Reading a nanobody interface on a DnaJ C-terminal domain, one edit at a time

The target is a chaperone DnaJ C-terminal domain-containing protein from Calditrichota, and the binder is a nanobody of 115 residues.

Target sequence: MTQEARYKKLPLTLEQALSGKSIKIQLPGGSKIKLNLKKGLYDGQLLRLKEPRSGQASGRQSGELILQVSLLDHPFYQIDQLNIKAELPLSPAEAYSGCVRTFAGPDGKPLRLEIPPRTKDGDFLRIEQGGLKKGSERGDLEFTIRIDENMALIEYMAVSSVWNQPTQIN

Starting nanobody sequence: QVQLQESGGGLVQAGGSLRLSCAVSGIPLISLWMYWYRQAPGKQRELVAIILSDNFIDYADSAKGRFTISRDNTKNTVYLQMDNLKPEDTAVYYCNAYRKLTHYWGQGTQVTVSS

The two are predicted to dock like this:
Amino acid sequence: MTQEARYKKLPLTLEQALSGKSIKIQLPGGSKIKLNLKKGLYDGQLLRLKEPRSGQASGRQSGELILQVSLLDHPFYQIDQLNIKAELPLSPAEAYSGCVRTFAGPDGKPLRLEIPPRTKDGDFLRIEQGGLKKGSERGDLEFTIRIDENMALIEYMAVSSVWNQPTQIN
Amino acid sequence: QVQLQESGGGLVQAGGSLRLSCAVSGIPLISLWMYWYRQAPGKQRELVAIILSDNFIDYADSAKGRFTISRDNTKNTVYLQMDNLKPEDTAVYYCNAYRKLTHYWGQGTQVTVSS
Repeated sequence: MTQEARYKKLPLTLEQALSGKSIKIQLPGGSKIKLNLKKGLYDGQLLRLKEPRSGQASGRQSGELILQVSLLDHPFYQIDQLNIKAELPLSPAEAYSGCVRTFAGPDGKPLRLEIPPRTKDGDFLRIEQGGLKKGSERGDLEFTIRIDENMALIEYMAVSSVWNQPTQIN
Repeated sequence: QVQLQESGGGLVQAGGSLRLSCAVSGIPLISLWMYWYRQAPGKQRELVAIILSDNFIDYADSAKGRFTISRDNTKNTVYLQMDNLKPEDTAVYYCNAYRKLTHYWGQGTQVTVSS
């Protein structure tokens, strides 16, 4: 009888890793469990679970499952160690006049950025400690401005209302 | 190479339904932000629906309550279910993907709604 801990990659979106919501996963034996995620998981992080086995649920480390967080590729954000980075496209007019952009933050919630007038290509906006956390270390969230005439990043103030549909209150 | 191919357009009577598909090749759908746009003759291209994740979906006002965007990551395909179609929905519908400062466009599929 083999008594090794089982290892399995846990693919997560950046949103799932940051939001601290429950997910359902299927174990190798076909059982499904509900996994409650803590907020602020980082790439490569190990999660230890007690896996109840048929007839072995009494053991302290018997049936241990180790999940390794594997952050999935993201269309907008990149992970650089604990830092979260993205390139934020602006039109020349938006960069010249300044603007307010609202889009999905790393956790999937609306993020509002104020872009000053006369913003230049390659400028960056930094949100200190807006990155991933590992122990006492926390990275930043950084946006690098890219001025591109063909870019239209879709405004989405209404997006949060779709999936966090507010009640009919003012 | 990332490629988008729309299908499912056609001619339908007002009040009818169509389901558009956008098959994506070259990259997993989870690596893309996905959009549906449309362009009627003589008009500017307009946004119809957005899907950034299964939990991040939005619609233009003209589409709310009638259109539903969804995706199937195992088939790498995005869908636009269009119900209660009106003549003003007549347009070429385009699938669009965004990734890392790049937009990818399909060739479009014609939707024609007769009265």

Residues are numbered sequentially along each chain shown, not by an antibody scheme. DnaJ proteins are co-chaperones that work with Hsp70. The structures described here, and every gain, loss or tie between designs, are computational estimates rather than measurements.

The site on the target mixes greasy and charged surface. L72, P75, F76, F103 and A104 offer hydrophobic contact, while E15, D73, E87 and E155 carry negative charge. In the starting model, the nanobody's W33 lies against the target's H74, P75 and F76, and its F56 reaches A104, V159 and W163. Its R99 forms a salt bridge with D73, K100 sits along P75, and L101 fits among E87, P89 and R146. Each step below edits the parent sequence, meaning the best design so far.

Step 1. Q: In CDR1, I30 touches the target's L72 and S31 hydrogen-bonds to its D73. What happens with I30→Y + S31→A? A: The pair is predicted to be strongly advantageous, and both edits carry forward into the parent sequence. Y30 keeps the contact with L72, while A31 merely rests against D73, without the hydrogen bond. W33 also gains the target's I154. The larger, aromatic Y30 may help, but the two edits came together and their shares can't be separated.

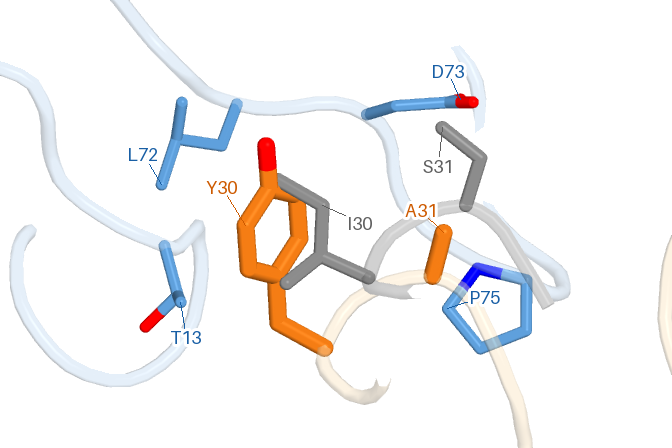
Close-up of I30→Y + S31→A, with the old side chains gray, the new ones orange and the target's T13, L72, D73 and P75 blue. The close-ups each come from a single predicted structure, whose polar contacts are dashed; the description keeps to bonds found in a majority of the models.

Step 2. Q: In CDR3, R99 pairs with the target's D73 and hydrogen-bonds to the backbone of H74, while L101 sits against E87, P89 and M151. How does R99→P + L101→Q fare? A: This double edit is computed to be highly unfavorable, and the parent sequence stands. The model finds no trustworthy arrangement, so there are no new contacts to read. Proline can't replace arginine's positive charge, which probably contributes, though L101→Q may share the blame.

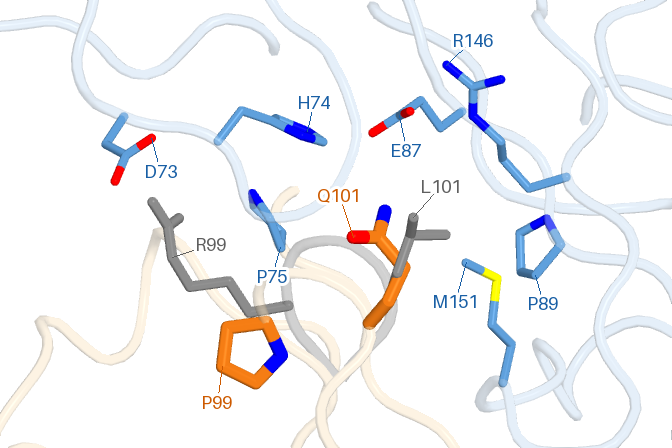
Close-up of R99→P + L101→Q laid onto the earlier design's pose, with the target's D73, H74, P75, E87, P89, R146 and M151.

Step 3. Q: A31 now touches the target's D73, and F56 in CDR2 lies against F103, A104 and P110. What does A31→H + F56→Y do? A: The combination is predicted to be severely damaging and is dropped. Again the modelled pose can't be trusted. Tyrosine adds a polar hydroxyl where phenylalanine met a greasy patch, which may matter, but the histidine could be equally responsible.

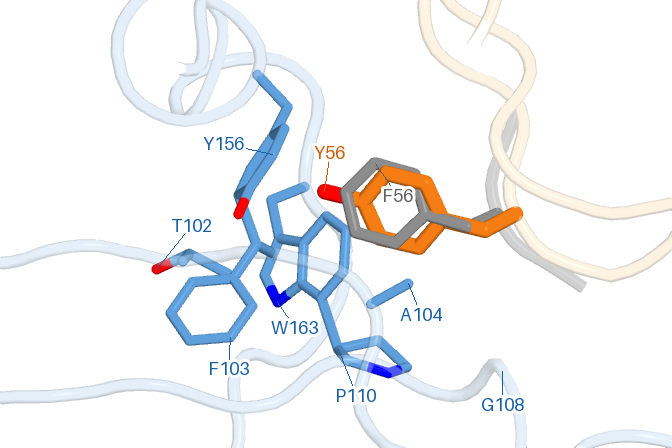
Close-up of F56→Y laid onto the earlier design's pose, with the target's T102, F103, A104, G108, P110, Y156 and W163.

Step 4. Q: Y98 in CDR3 contacts the target's I154. Can an aliphatic side chain stand in, as Y98→I? A: No: the edit is computed to be strongly unfavorable, and Y98 stays. I98 meets the target's Y156 instead. Elsewhere, W33 loses I154 and R99 loses its hydrogen bond to the backbone of H74. The likely reason is the loss of tyrosine's larger, aromatic side chain.

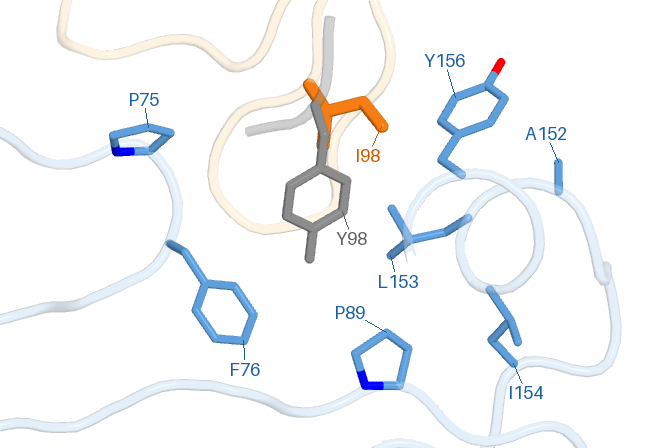
Close-up of Y98→I with the target's P75, F76, P89, A152, L153, I154 and Y156.

Step 5. Q: S53 in CDR2 touches the target's G108 and hydrogen-bonds to its backbone. What does S53→T change? A: Very little: the edit is predicted to be neutral, so the parent sequence is kept. T53 leaves G108 and touches E15, while L47 and I50 pick up M157. Both side chains are small and carry a hydroxyl, which may be why the swap is tolerated.

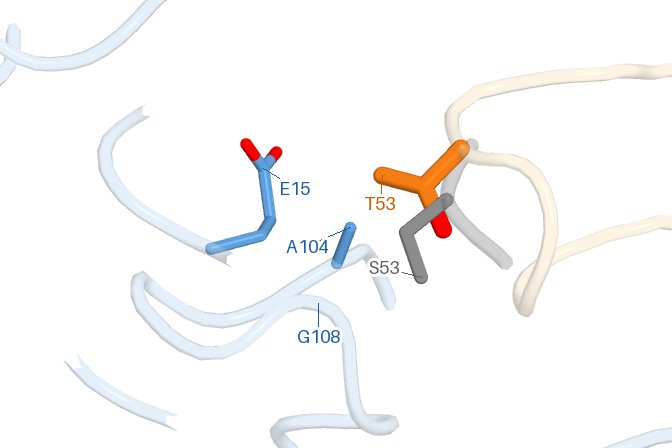
Close-up of S53→T beside the target's E15, A104 and G108.

Step 6. Q: D58 in CDR2 has no steady contact with the target. What follows from reversing its charge with D58→K? A: The outcome is about even; the edit is predicted to be tolerated but isn't carried forward. K58 reaches the target's W163, while N55 loses its hydrogen bond to E15. With so little contact at this position to begin with, there was probably little to lose.

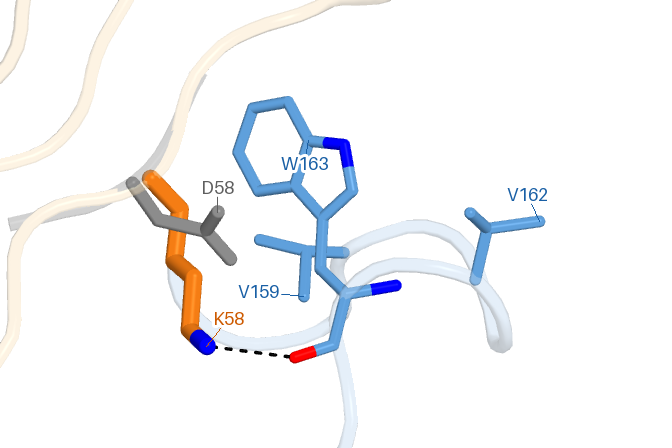
Close-up of D58→K with the target's V159, V162 and W163.

Step 7. Q: F56 sits against the target's F103, A104 and P110. Is a bigger aromatic useful here, as F56→W? A: The edit is predicted to be deleterious, plainly though not drastically, and F56 remains. W56 touches A104, G108, K109 and W163 but gives up F103 and P110. S53 also loses its hydrogen bond to the backbone of G108. Tryptophan's extra bulk is the probable cause.

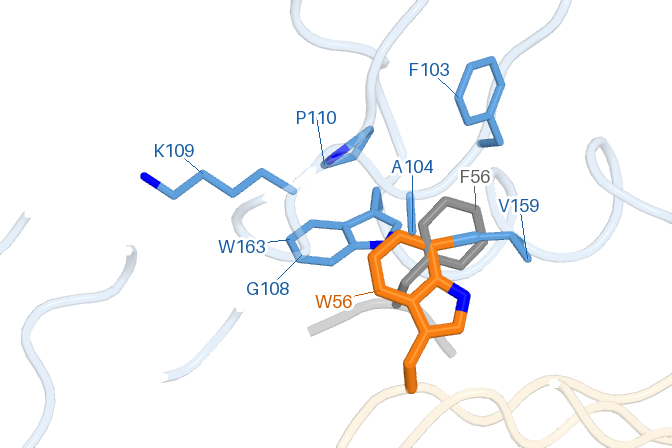
Close-up of F56→W with the target's F103, A104, G108, K109, P110, V159 and W163.

Step 8. Q: R99 bridges to the target's D73 and hydrogen-bonds to the backbone of H74. What remains after R99→G alone? A: Not much: the edit is computed to be very unfavorable, and the arginine is retained. G99 only grazes P75, and the whole nanobody settles differently on the target. Glycine has no charge to offer D73, which is the likeliest reason.

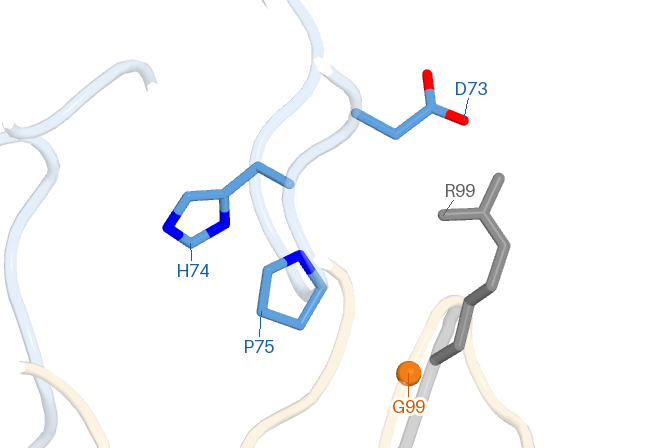
Close-up of R99→G with the target's D73, H74 and P75.

Step 9. Q: With F56 again contacting the target's F103, A104 and P110, what does a small, partly polar side chain do, as F56→T? A: It is predicted to be severely deleterious, so the parent sequence is unchanged. T56 has only a glancing contact with V162, and the modelled binding pose moves. Threonine is probably too small to replace the phenylalanine ring.

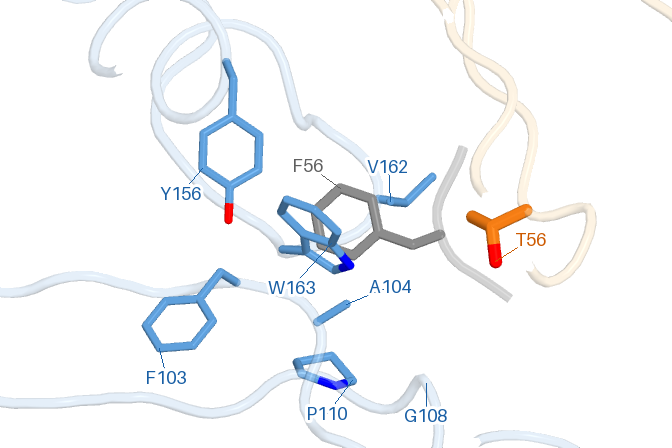
Close-up of F56→T with the target's F103, A104, G108, P110, Y156, V162 and W163.

Step 10. Q: D54 in CDR2 lies near the target's E15, negative beside negative. What does the uncharged D54→N bring? A: Surprisingly, the edit is predicted to be strongly damaging, and D54 stays. N54 sits against E15, and the repulsion should ease, yet W33 loses I154 and L52 loses A104. Charge alone would suggest the opposite result, and the contacts don't fully explain it.

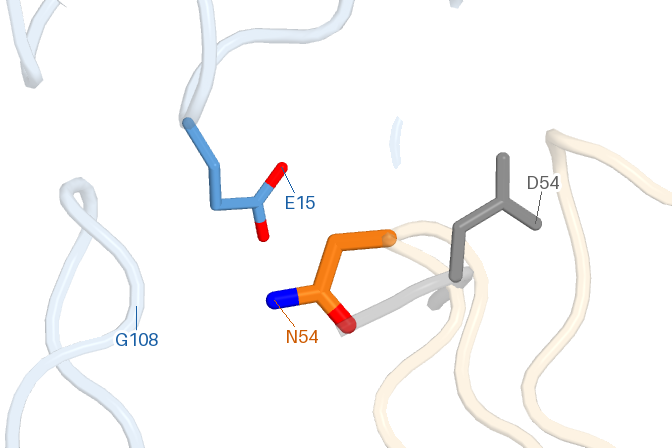
Close-up of D54→N, the old binder laid onto the new pose, with the target's E15 and G108.

Step 11. Q: D58 has no steady target contact, whereas R99 holds the target's D73 and the backbone of H74. What comes of D58→W + R99→L? A: The pair is computed to be extremely unfavorable and is discarded. No dependable pose emerges. Leucine can't supply the positive charge that faces D73, a likely factor, but the effect of W58 remains unknown.

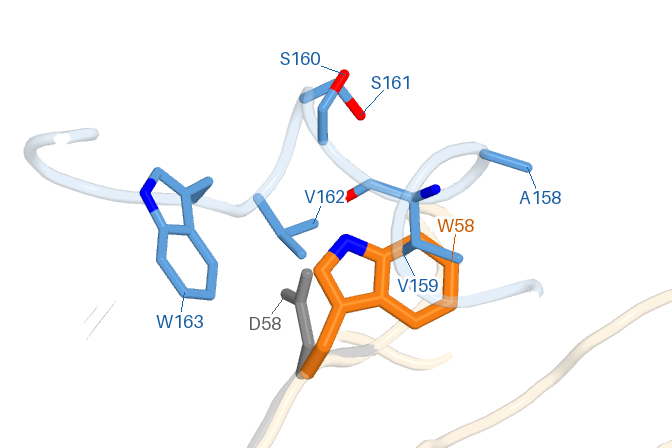
Close-up of D58→W laid onto the earlier design's pose, with the target's A158, V159, S160, S161, V162 and W163.

Step 12. Q: L52 in CDR2 makes a greasy contact with the target's A104. What if an acid takes its place, as L52→E? A: The edit is predicted to be beneficial, a plain gain, and E52 joins the parent sequence. It hydrogen-bonds to the backbone of A104, even as N55 loses E15 and R99 loses the backbone of H74. A polar side chain can make that bond and leucine can't, which probably explains the gain.

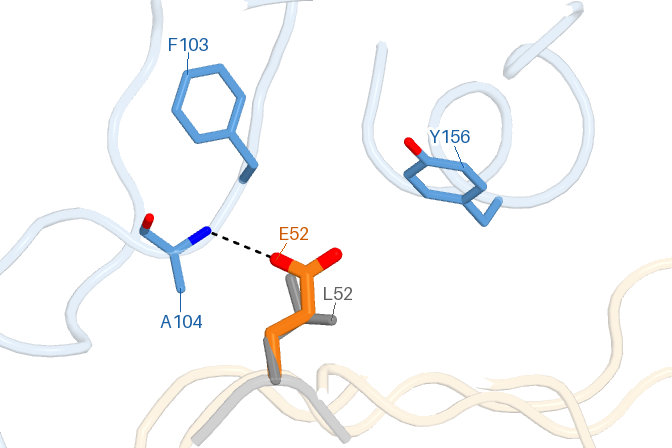
Close-up of L52→E with the target's F103, A104 and Y156.

Step 13. Q: In the new parent sequence, D54 still lies near the target's E15 and D58 still lacks a steady contact. How does D54→N + D58→S do? A: The double edit is predicted to be heavily damaging and goes no further. The model offers no reliable pose, so the contacts give no reason and neither edit can be singled out.

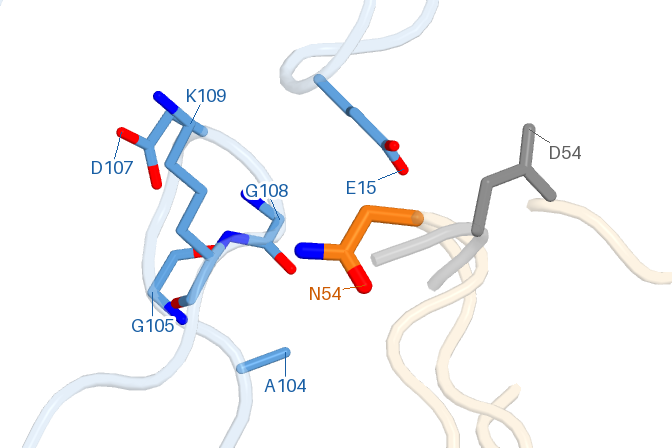
Close-up of D54→N laid onto the earlier design's pose, with the target's E15, A104, G105, D107, G108 and K109.

Step 14. Q: F56 now covers the target's T102, F103, A104 and P110, while Y98 lightly touches P75, F76, E87, P89 and L153. What does F56→G + Y98→K do? A: It is computed to be profoundly unfavorable, and both aromatics stay. G56 skims G108 and W163, K98 skims P75 and F76, and the nanobody shifts. Losing two aromatic side chains at once is a likely cause, with the shares unresolved.

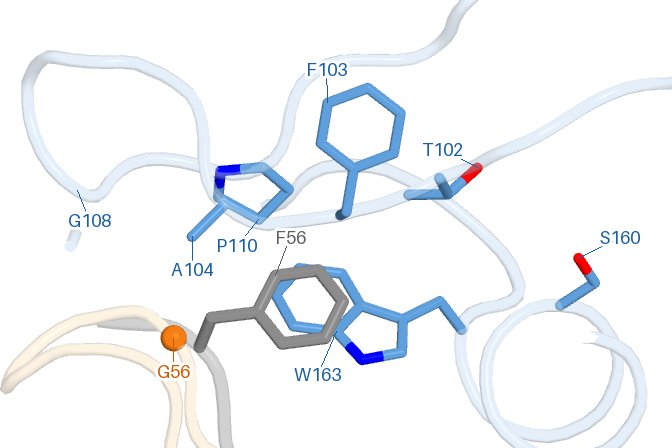
Close-up of F56→G with the target's T102, F103, A104, G108, P110, S160 and W163.

Step 15. Q: D58 remains without a steady target contact. Does a longer acid matter, as D58→E? A: Hardly: the edit is predicted to be neutral, and D58 is kept. E58 just brushes the target's W163, and H103 gains I154. The charge is unchanged, in keeping with the small effect.

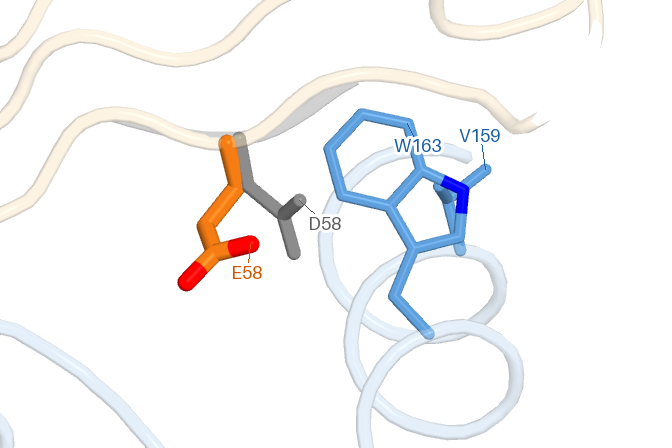
Close-up of D58→E with the target's V159 and W163.

Step 16. Q: W33 in CDR1 spans the target's H74, P75, F76, F103 and A104. Can a small aliphatic side chain cover them, as W33→V? A: The edit is predicted to be gravely deleterious, and W33 stays. No credible pose is left to describe. Valine is probably too small to replace so broad an aromatic contact.

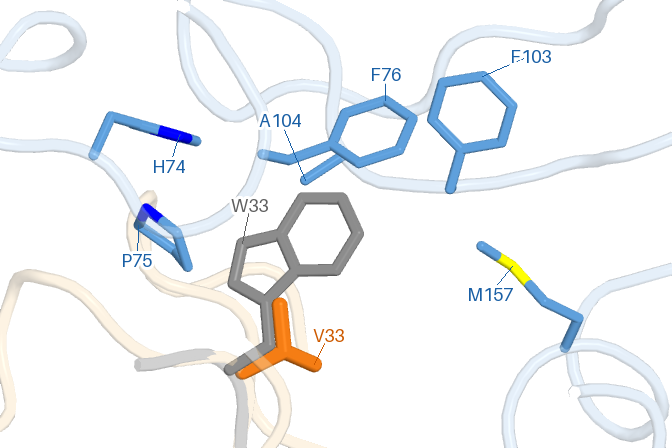
Close-up of W33→V laid onto the earlier design's pose, with the target's H74, P75, F76, F103, A104 and M157.

Step 17. Q: H103 in CDR3 has slight contact with the target's M151 and L153. What does H103→N do? A: The result is level with the parent sequence; the edit is predicted to be tolerated but not adopted. N103 touches Y156, W105 gains E155, and the pose moves somewhat. The original contact was slight, so its loss probably costs little.

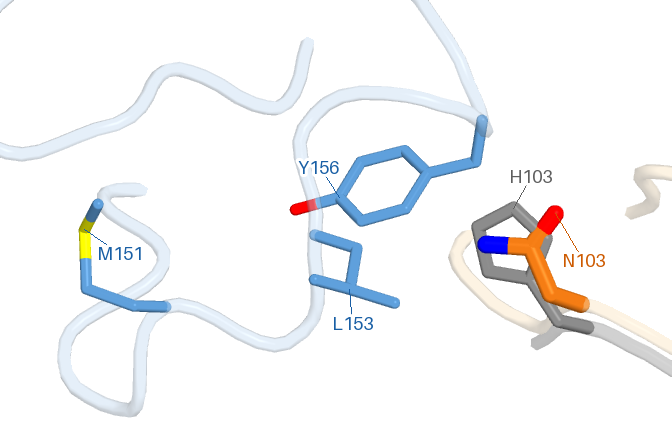
Close-up of H103→N with the target's M151, L153 and Y156.

The best design overall is therefore the starting nanobody with I30→Y, S31→A and L52→E, and it is predicted to be far better than the start.

Final nanobody sequence: QVQLQESGGGLVQAGGSLRLSCAVSGIPLYALWMYWYRQAPGKQRELVAIIESDNFIDYADSAKGRFTISRDNTKNTVYLQMDNLKPEDTAVYYCNAYRKLTHYWGQGTQVTVSS

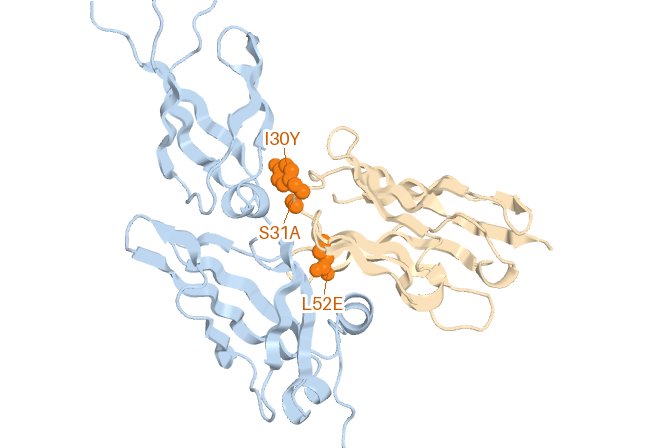
The whole final complex, with the target pale blue, the binder pale orange and the side chains that differ from the start shown as orange spheres.

What does this target want from a binder? The predictions favor a large aromatic at position 33, spread over the target's H74, P75, F76, F103 and A104. They favor phenylalanine at 56, against T102, F103, A104 and P110: tryptophan is worse and threonine much worse, while tyrosine and glycine fail only in company with other edits. Position 98 appears to need its tyrosine, since isoleucine alone does badly.

Charge matters at 99, where arginine faces the target's D73. Glycine alone is very costly there, and proline and leucine fail within pairs. At 52, glutamate suits the backbone of A104 better than leucine does. Y30 and A31 help as a pair, with their separate effects unknown. L101 looks well placed against E87, P89 and M151, but its only replacement came alongside the loss of R99.

Positions 53, 58 and 103 look forgiving of the single edits tried, though tryptophan and serine at 58 were seen only in failing pairs. The predictions advise against shrinking the aromatics at 33 and 56, removing the positive charge at 99, or neutralizing D54, even though its nearness to E15 makes that last result hard to explain.